# Designing a nanobody against the small subunit of a Photobacterium nitrite reductase

The target is the NAD(P)H nitrite reductase small subunit from Photobacterium: MSQLTIEPELLKSDRRWVKICHKDELVPNLGVTALINQQQVALYYLPNHEQTAYAIDNWDPIAKAYVMSRGIIGDQDGVLCIASPLLKQHFALATGQCIENPMFALRVWDTCWHNDELWINIEH

The starting binder is a nanobody (VHH): QLQLVESGGGLVQAGGSLRLSCTASGSVLNMGWFRQGPGKEREFVAYIWLSSGNTYYADSVKGRFTISRDNAKNTLYLQMNSLKSEDTAVYYCAARESPSRPELVWGKGTRVTVSS

Predicted starting complex, target first:
Amino acid sequence: MSQLTIEPELLKSDRRWVKICHKDELVPNLGVTALINQQQVALYYLPNHEQTAYAIDNWDPIAKAYVMSRGIIGDQDGVLCIASPLLKQHFALATGQCIENPMFALRVWDTCWHNDELWINIEH
Amino acid sequence: QLQLVESGGGLVQAGGSLRLSCTASGSVLNMGWFRQGPGKEREFVAYIWLSSGNTYYADSVKGRFTISRDNAKNTLYLQMNSLKSEDTAVYYCAARESPSRPELVWGKGTRVTVSS
Repeated sequence: MSQLTIEPELLKSDRRWVKICHKDELVPNLGVTALINQQQVALYYLPNHEQTAYAIDNWDPIAKAYVMSRGIIGDQDGVLCIASPLLKQHFALATGQCIENPMFALRVWDTCWHNDELWINIEH
Repeated sequence: QLQLVESGGGLVQAGGSLRLSCTASGSVLNMGWFRQGPGKEREFVAYIWLSSGNTYYADSVKGRFTISRDNAKNTLYLQMNSLKSEDTAVYYCAARESPSRPELVWGKGTRVTVSS
């Protein structure tokens, strides 16, 4: 089963943060899709990078399909990015910005680690 | 809410130059310029990644237009040189507020008319 269904569990003093999973449930350098508050979120665990976790919208707004968890990690001129599996457009992981077409971007959620568990910030 | 205010549009003869400005009312992640000519769809002109300073241009304006930003004034510029009649359009500033908001915020536009 390649999807996680997440019930909200908040950090003690911050109602915006939701616990997702332990790091051992993620696969290095591959995407995992989570359903969080009715949003499909693609999670990437990149243990060999300074920032080791990213959460991006699974919806590819150009290809109009839920496919970003199947993307390919890459580097475009020093910018860590993910290529859509369908149209090969590159989205910067930190910002969600499509590199080739400035009209499009993915929503990106802030991530943090707490006791080896991944949390994301769901506040809009 | 984020607001974008363009200025600098006007009437200019072919071969001339104009400089457009866009001031943002708050923090932005990135900014760019788009345009819509008579009877045409809105199209990309130039874009700047604020974190890296990297710039990108539509093929039709490369070598003639230069995008830049004054971080202290929170202002985006578009220097337009060697203007052609095909550059006639309403020019729109667009910006993205944050990574959590994928939609662009648009200014009201500034009209540029290039006479032959």

The target's site is made mostly of loops, including Ala94 to Ile99 and much of Pro102 to Asp110, together with Asp77, His124 and the strand residues Val79 and Ala92. Both chains are numbered sequentially, with no antibody scheme for the nanobody's framework or its variable loops (CDRs).

Every structure and every effect on binding here is computed, not measured. Each mutant is built from the reference, the best design so far, and compared with it.

1. What does R96A, near the start of the binder's CDR3, do? The mutant underperforms the reference in silico by a wide margin. Binder Arg96 hydrogen-bonds to target Gln97 and rests against target Ala105. Alanine has neither the reach nor the polar tip for this, and the binder can no longer be placed reliably, which suggests that the arginine is an anchor.

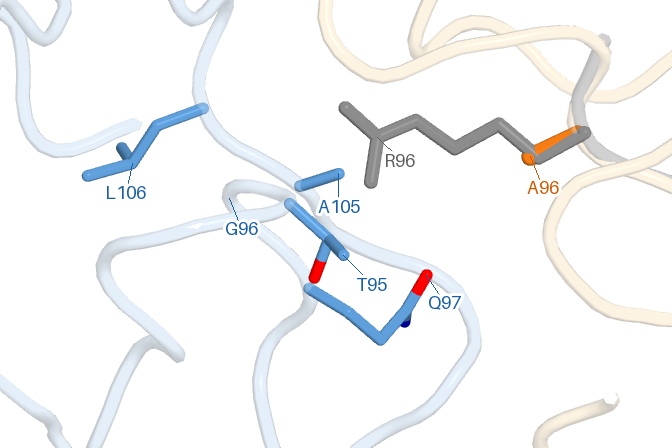
R96A is overlaid on the reference pose near target Thr95, Gln97 and Ala105, with the old side chain gray, the new one orange and the target blue. Here and below, any dashes link polar atoms that lie close in one sampled model; only those that persist from model to model count as bonds in the text.

2. What happens with N30T in CDR1 together with R96Q? The pair heavily underperforms in silico. Binder Asn30 and Arg96 both hydrogen-bond to target Gln97 in the reference, whereas the mutant has no trustworthy pose. Both replacements are polar, so polarity alone seems insufficient, though their effects cannot be separated.

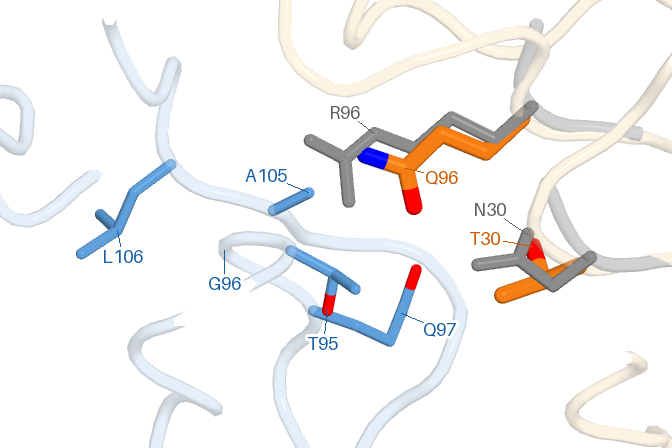
N30T and R96Q are overlaid on the reference pose beside target Thr95, Gln97 and Ala105.

3. How does the binder fare with W49Y in CDR2 and P99M in CDR3? In silico, it underperforms. Binder Trp49 covers target Val79, Gln97 and Ile99, while the smaller tyrosine meets only Gln97. Binder Met99 retains proline's contact with target Thr95 and its backbone hydrogen bond to target Val108, but stops packing against that valine. Binder Leu29 also leaves Thr95. The lost packing plausibly outweighs a new hydrogen bond from binder Ser100 to target Glu123.

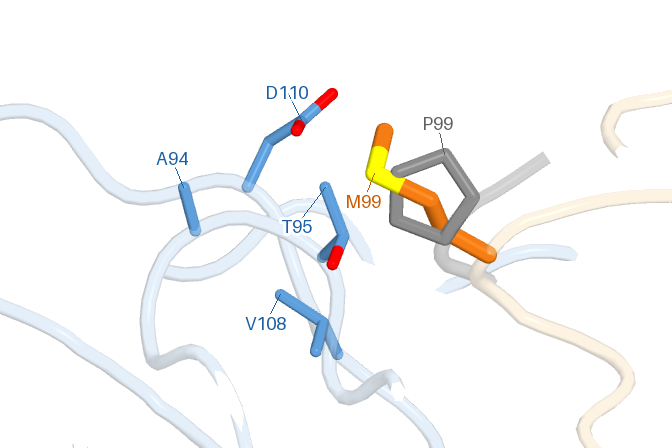
P99M is shown with target Ala94, Thr95, Val108 and Asp110.

4. What follows from R96K and R101G, both in CDR3? The mutant underperforms greatly in silico, with no dependable placement. Lysine keeps the charge of binder Arg96 but lacks its flat guanidinium group, which may suit target Gln97 better. Binder Arg101 only grazes target His124, so position 96 is the likelier cause, although glycine could also loosen the loop.

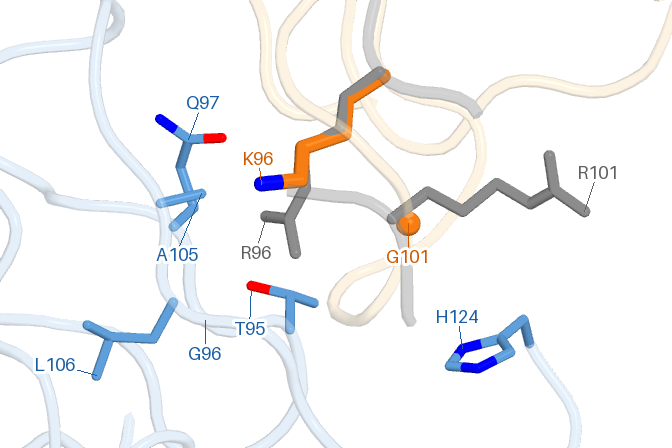
R96K and R101G are superimposed on the reference pose with target Gln97, Ala105 and His124.

5. What is the effect of N30S alone? It performs about level with the reference in silico and is not kept. The hydrogen bond from binder Asn30 to target Gln97 disappears, and the shorter serine finds no lasting partner. That bond appears dispensable in this setting.

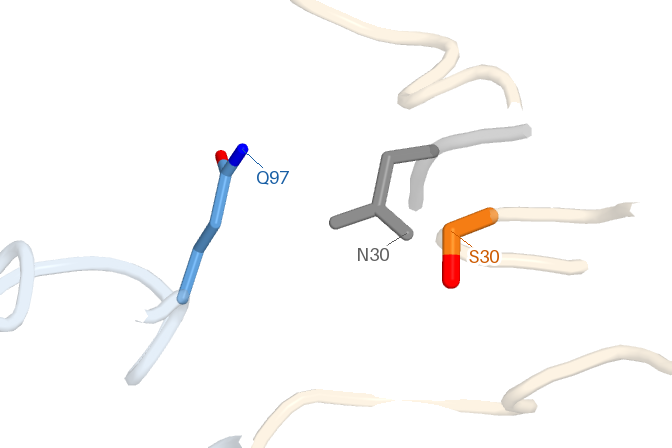
N30S is shown beside target Gln97.

6. How does R96K do when paired with P99D? This combination underperforms severely in silico, and its pose is uncertain. It alters both binder Arg96, which meets target Gln97 and Ala105, and binder Pro99, which lies against target Thr95 and Val108. Aspartate might be repelled by target Asp110, but R96K, shared with mutant 4, could account for the result.

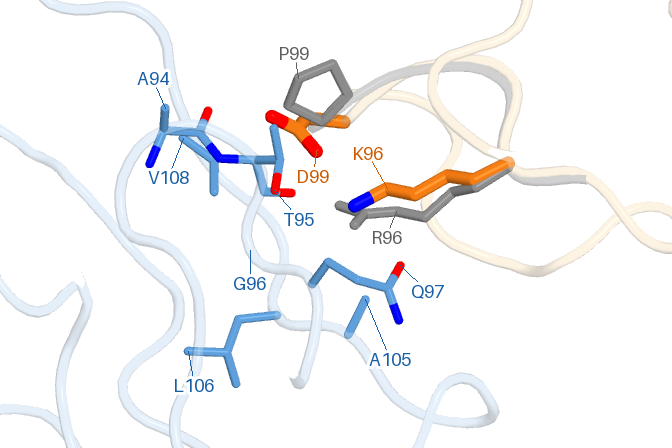
R96K and P99D are overlaid on the reference pose near target Thr95, Gln97, Ala105 and Val108.

7. What comes of W49F and S51E, both in CDR2? The mutant outperforms in silico and becomes the reference. Binder Phe49 keeps tryptophan's contact with target Gln97 but gives up target Val79 and Ile99. Where binder Ser51 has no regular partner, glutamate brushes target Val79, Ala92, Ala94 and Thr95, and binder Asn30 now also packs against Gln97. The two side chains may fit this surface better together, but such light contacts do not fully explain the gain or assign it to either substitution.

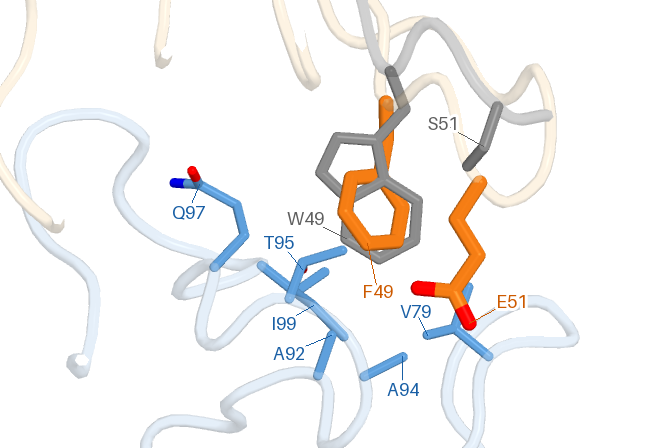
W49F and S51E are shown with target Val79, Ala92, Thr95, Gln97 and Ile99.

8. Where does R96I leave the design? It underperforms the new reference by a large margin in silico. Here binder Arg96 hydrogen-bonds to target Gln97 and the backbone of target Thr95, and lies against target Ala105. Isoleucine offers hydrophobic bulk but no side-chain hydrogen bonds, a likely reason that no reliable pose emerges.

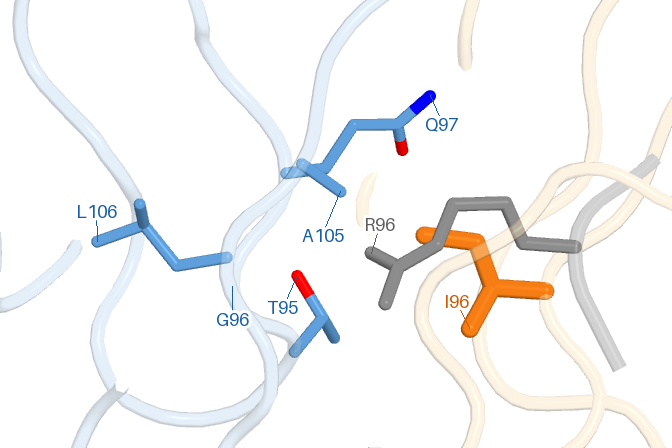
R96I is shown near target Thr95, Gln97 and Ala105.

9. What do E51Y and N54D do in CDR2? Together they underperform in silico. Binder Tyr51 settles against target Thr95 in place of glutamate's light contacts. Binder Asp54 loses asparagine's hydrogen bond to the backbone of target Asp77, perhaps because it lacks a side-chain donor and brings like charges together. Elsewhere, binder Arg101 gains a bond to the backbone of target His124, but binder Arg96 loses its bond to Thr95, and binder Asn30 and Trp106 stop packing against target Gln97 and Met103, respectively.

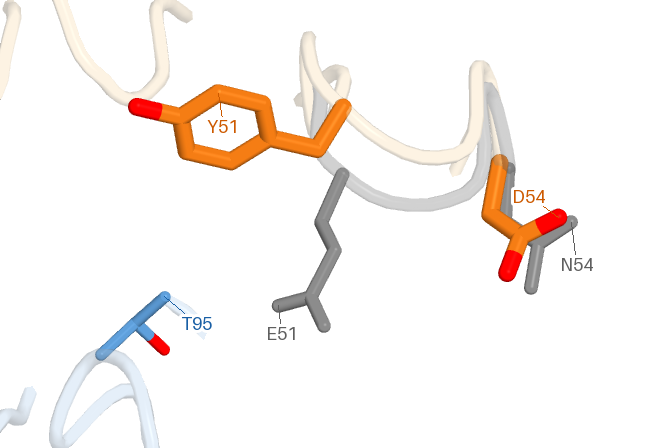
E51Y and N54D are shown by target Thr95, with the reference binder overlaid on the mutant's pose.

10. How does the binder respond to P102M in its CDR3? It underperforms in silico. Methionine keeps proline's contacts with target Ala105 and Arg107 and adds target Leu106. Hydrogen bonds also appear from binder Tyr47 to the backbone of target Cys98 and from binder Asn54 to target Asp77. These gains do not explain the result; possibly the loop benefits from proline's rigidity.

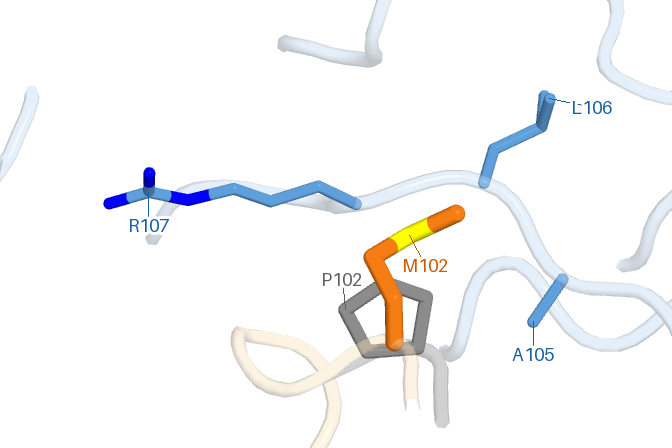
Binder substitution P102M is shown with target Ala105, Leu106 and Arg107.

11. What difference does the added hydroxyl of F49Y make? The mutant roughly matches the reference in silico, and Phe49 stays in the binder. Either ring lies against target Gln97, although binder Asn30 loses its packing there. This tolerance hints that P99M contributes to the decline in mutant 3, but the backgrounds differ.

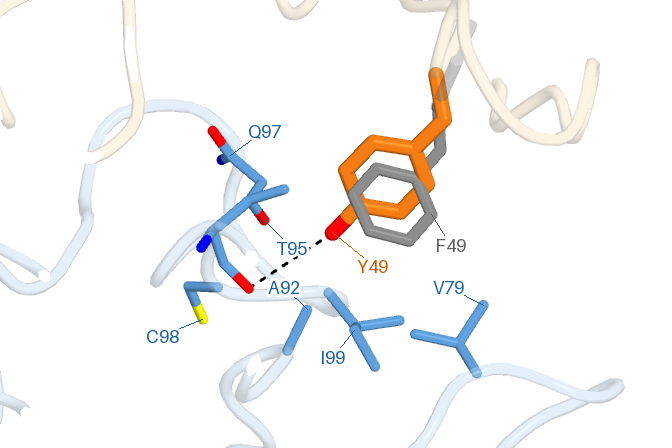
F49Y is shown among target Val79, Ala92, Gln97 and Ile99.

12. What happens when N30S and E51Y are combined? The result underperforms in silico. Binder Ser30 only skims target Gln97, losing asparagine's hydrogen bond and packing. Binder Tyr51 skims target Thr95 and misses target Val79, Ala92 and Ala94, which glutamate reaches. Because N30S is neutral in the starting design and E51Y also occurs in mutant 9, suspicion falls on the bulky tyrosine, without proof.

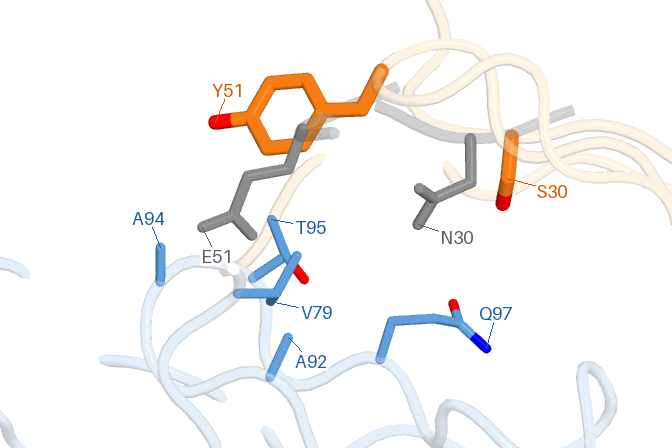
N30S and E51Y are shown with target Val79, Ala92, Thr95 and Gln97.

13. What about Y47N, just before CDR2, together with E51L? This mutant underperforms drastically in silico and cannot be positioned with confidence. It removes the ring of binder Tyr47, which lies against target Pro102, and makes the lightly engaged binder position 51 hydrophobic. Aromatic rings pack well against proline, so that loss is a plausible cause, though leucine may contribute.

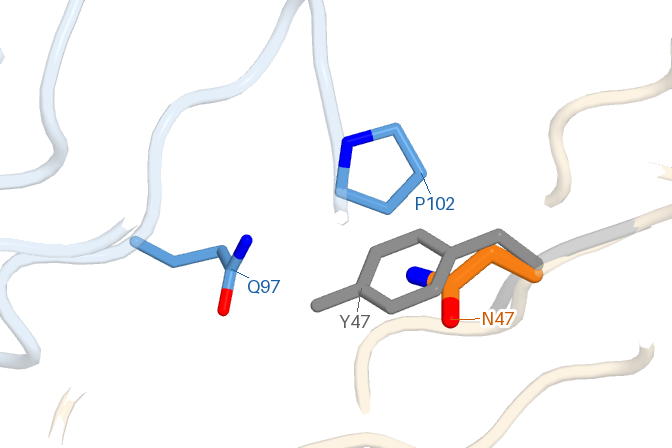
Y47N is overlaid on the reference pose beside target Gln97 and Pro102.

14. How does R96N fare? It strongly underperforms in silico, leaving no credible pose. Asparagine can form hydrogen bonds, but is probably too short to span target Thr95, Gln97 and Ala105 as binder Arg96 does.

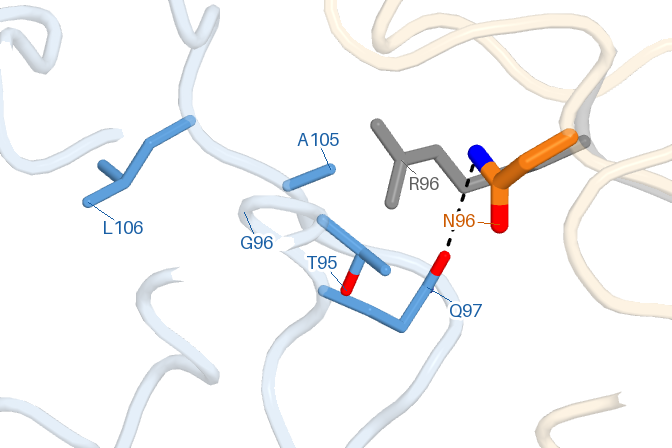
R96N is shown with target Thr95, Gln97 and Ala105.

15. What results from the neighboring CDR3 substitutions P99K and S100F? The mutant outperforms the reference in silico, and both are carried forward. Binder Lys99 preserves the packing against target Thr95 and Val108 and the backbone bond to Val108, while adding a salt bridge to target Asp110. Binder Phe100 keeps serine's contact with target His124 and extends to Asp110. Complementary charge and a broader contact surface may both help, despite binder Asn30 losing its packing against target Gln97.

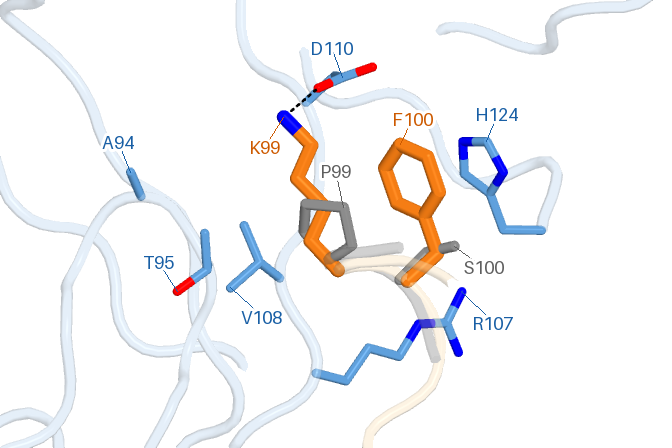
P99K and S100F are shown with target Thr95, Val108, Asp110 and His124.

16. How does this reference take Y56H, just after CDR2, along with R96N? In silico the mutant underperforms by far, and its placement is unreliable. In the reference, binder Tyr56 hydrogen-bonds to target Asp77 and rests on target Ile99, while binder Arg96 engages target Gln97 and Ala105. R96N alone causes a large drop in mutant 14, so little can be inferred about histidine.

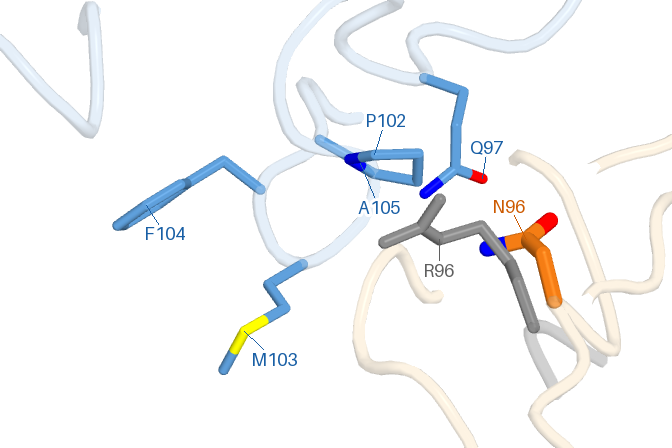
R96N is shown near target Gln97, Pro102, Met103 and Ala105.

17. What does Y47V do by itself? It underperforms the reference in silico. Binder Val47 still meets target Pro102, but tyrosine's hydrogen bond to the backbone of target Ile99 is gone. The position seems to need a long polar reach as well as a packing surface, and neither valine nor the earlier asparagine supplies both.

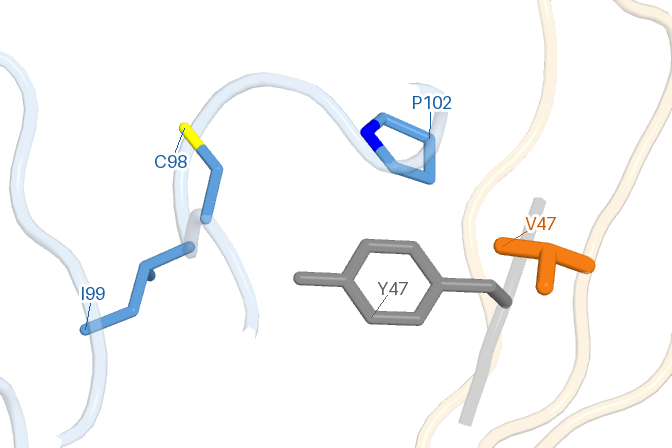
Y47V is shown with target Cys98, Ile99 and Pro102.

18. What is the effect of L50F in CDR2? The mutant outperforms in silico and becomes the reference. Neither leucine nor phenylalanine stays in contact with the target, but their neighbors change. Binder Tyr47 gains a hydrogen bond to the backbone of target Cys98, binder Phe49 reaches target Ile99, and binder Glu51 settles against target Val79, while binder Leu29 leaves target Thr95. The benefit is probably indirect, through the shape of the loop.

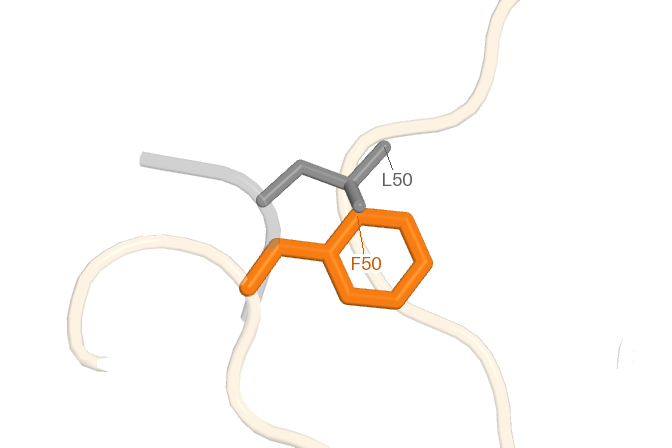
L50F is shown with no target residue near enough to draw.

The best design is mutant 18, which carries W49F, L50F, S51E, P99K and S100F. It far outperforms the starting nanobody in silico, and its interface is predicted with confidence.

Its sequence is: QLQLVESGGGLVQAGGSLRLSCTASGSVLNMGWFRQGPGKEREFVAYIFFESGNTYYADSVKGRFTISRDNAKNTLYLQMNSLKSEDTAVYYCAARESKFRPELVWGKGTRVTVSS

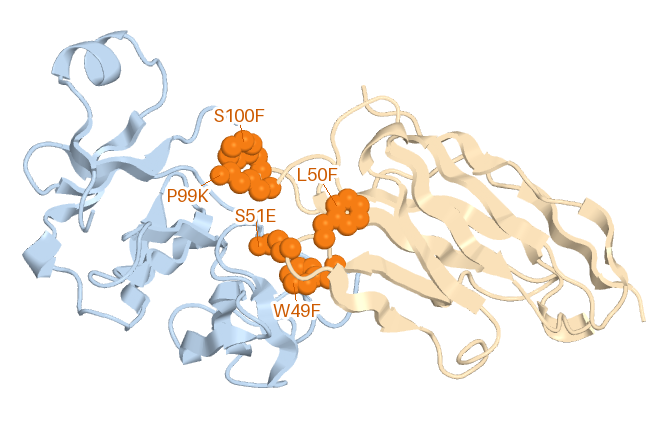
The final complex is shown with the target pale blue, the binder pale orange and the side chains that differ from the start as orange spheres.

Above all, the predictions favor arginine at binder position 96. In the final model it hydrogen-bonds to the target backbone at Thr95 and Leu106 and lies against target Ala105. They also favor tyrosine at binder position 47, with a ring for target Pro102 and a hydroxyl for the nearby backbone. Binder Phe34, Phe44, Leu104 and Trp106 form a hydrophobic surface around target Pro102 and Met103, although no mutant tests them.

In the binder's CDR3, the predictions favor keeping Pro102 and pairing a positive Lys99 with an aromatic Phe100, facing target Val108, Asp110 and His124. In its CDR2, they favor phenylalanine or tyrosine at 49 over target Gln97, accompanied by Glu51 near target Val79 and Thr95, with Phe50 as apparent indirect support and a neutral Asn54 bonding to target Asp77.

They argue against replacing binder Arg96, shortening binder Tyr47 or putting methionine at binder position 102. Less certainly, they disfavor tyrosine or leucine at binder position 51 and acidic side chains facing target Asp77 or Asp110.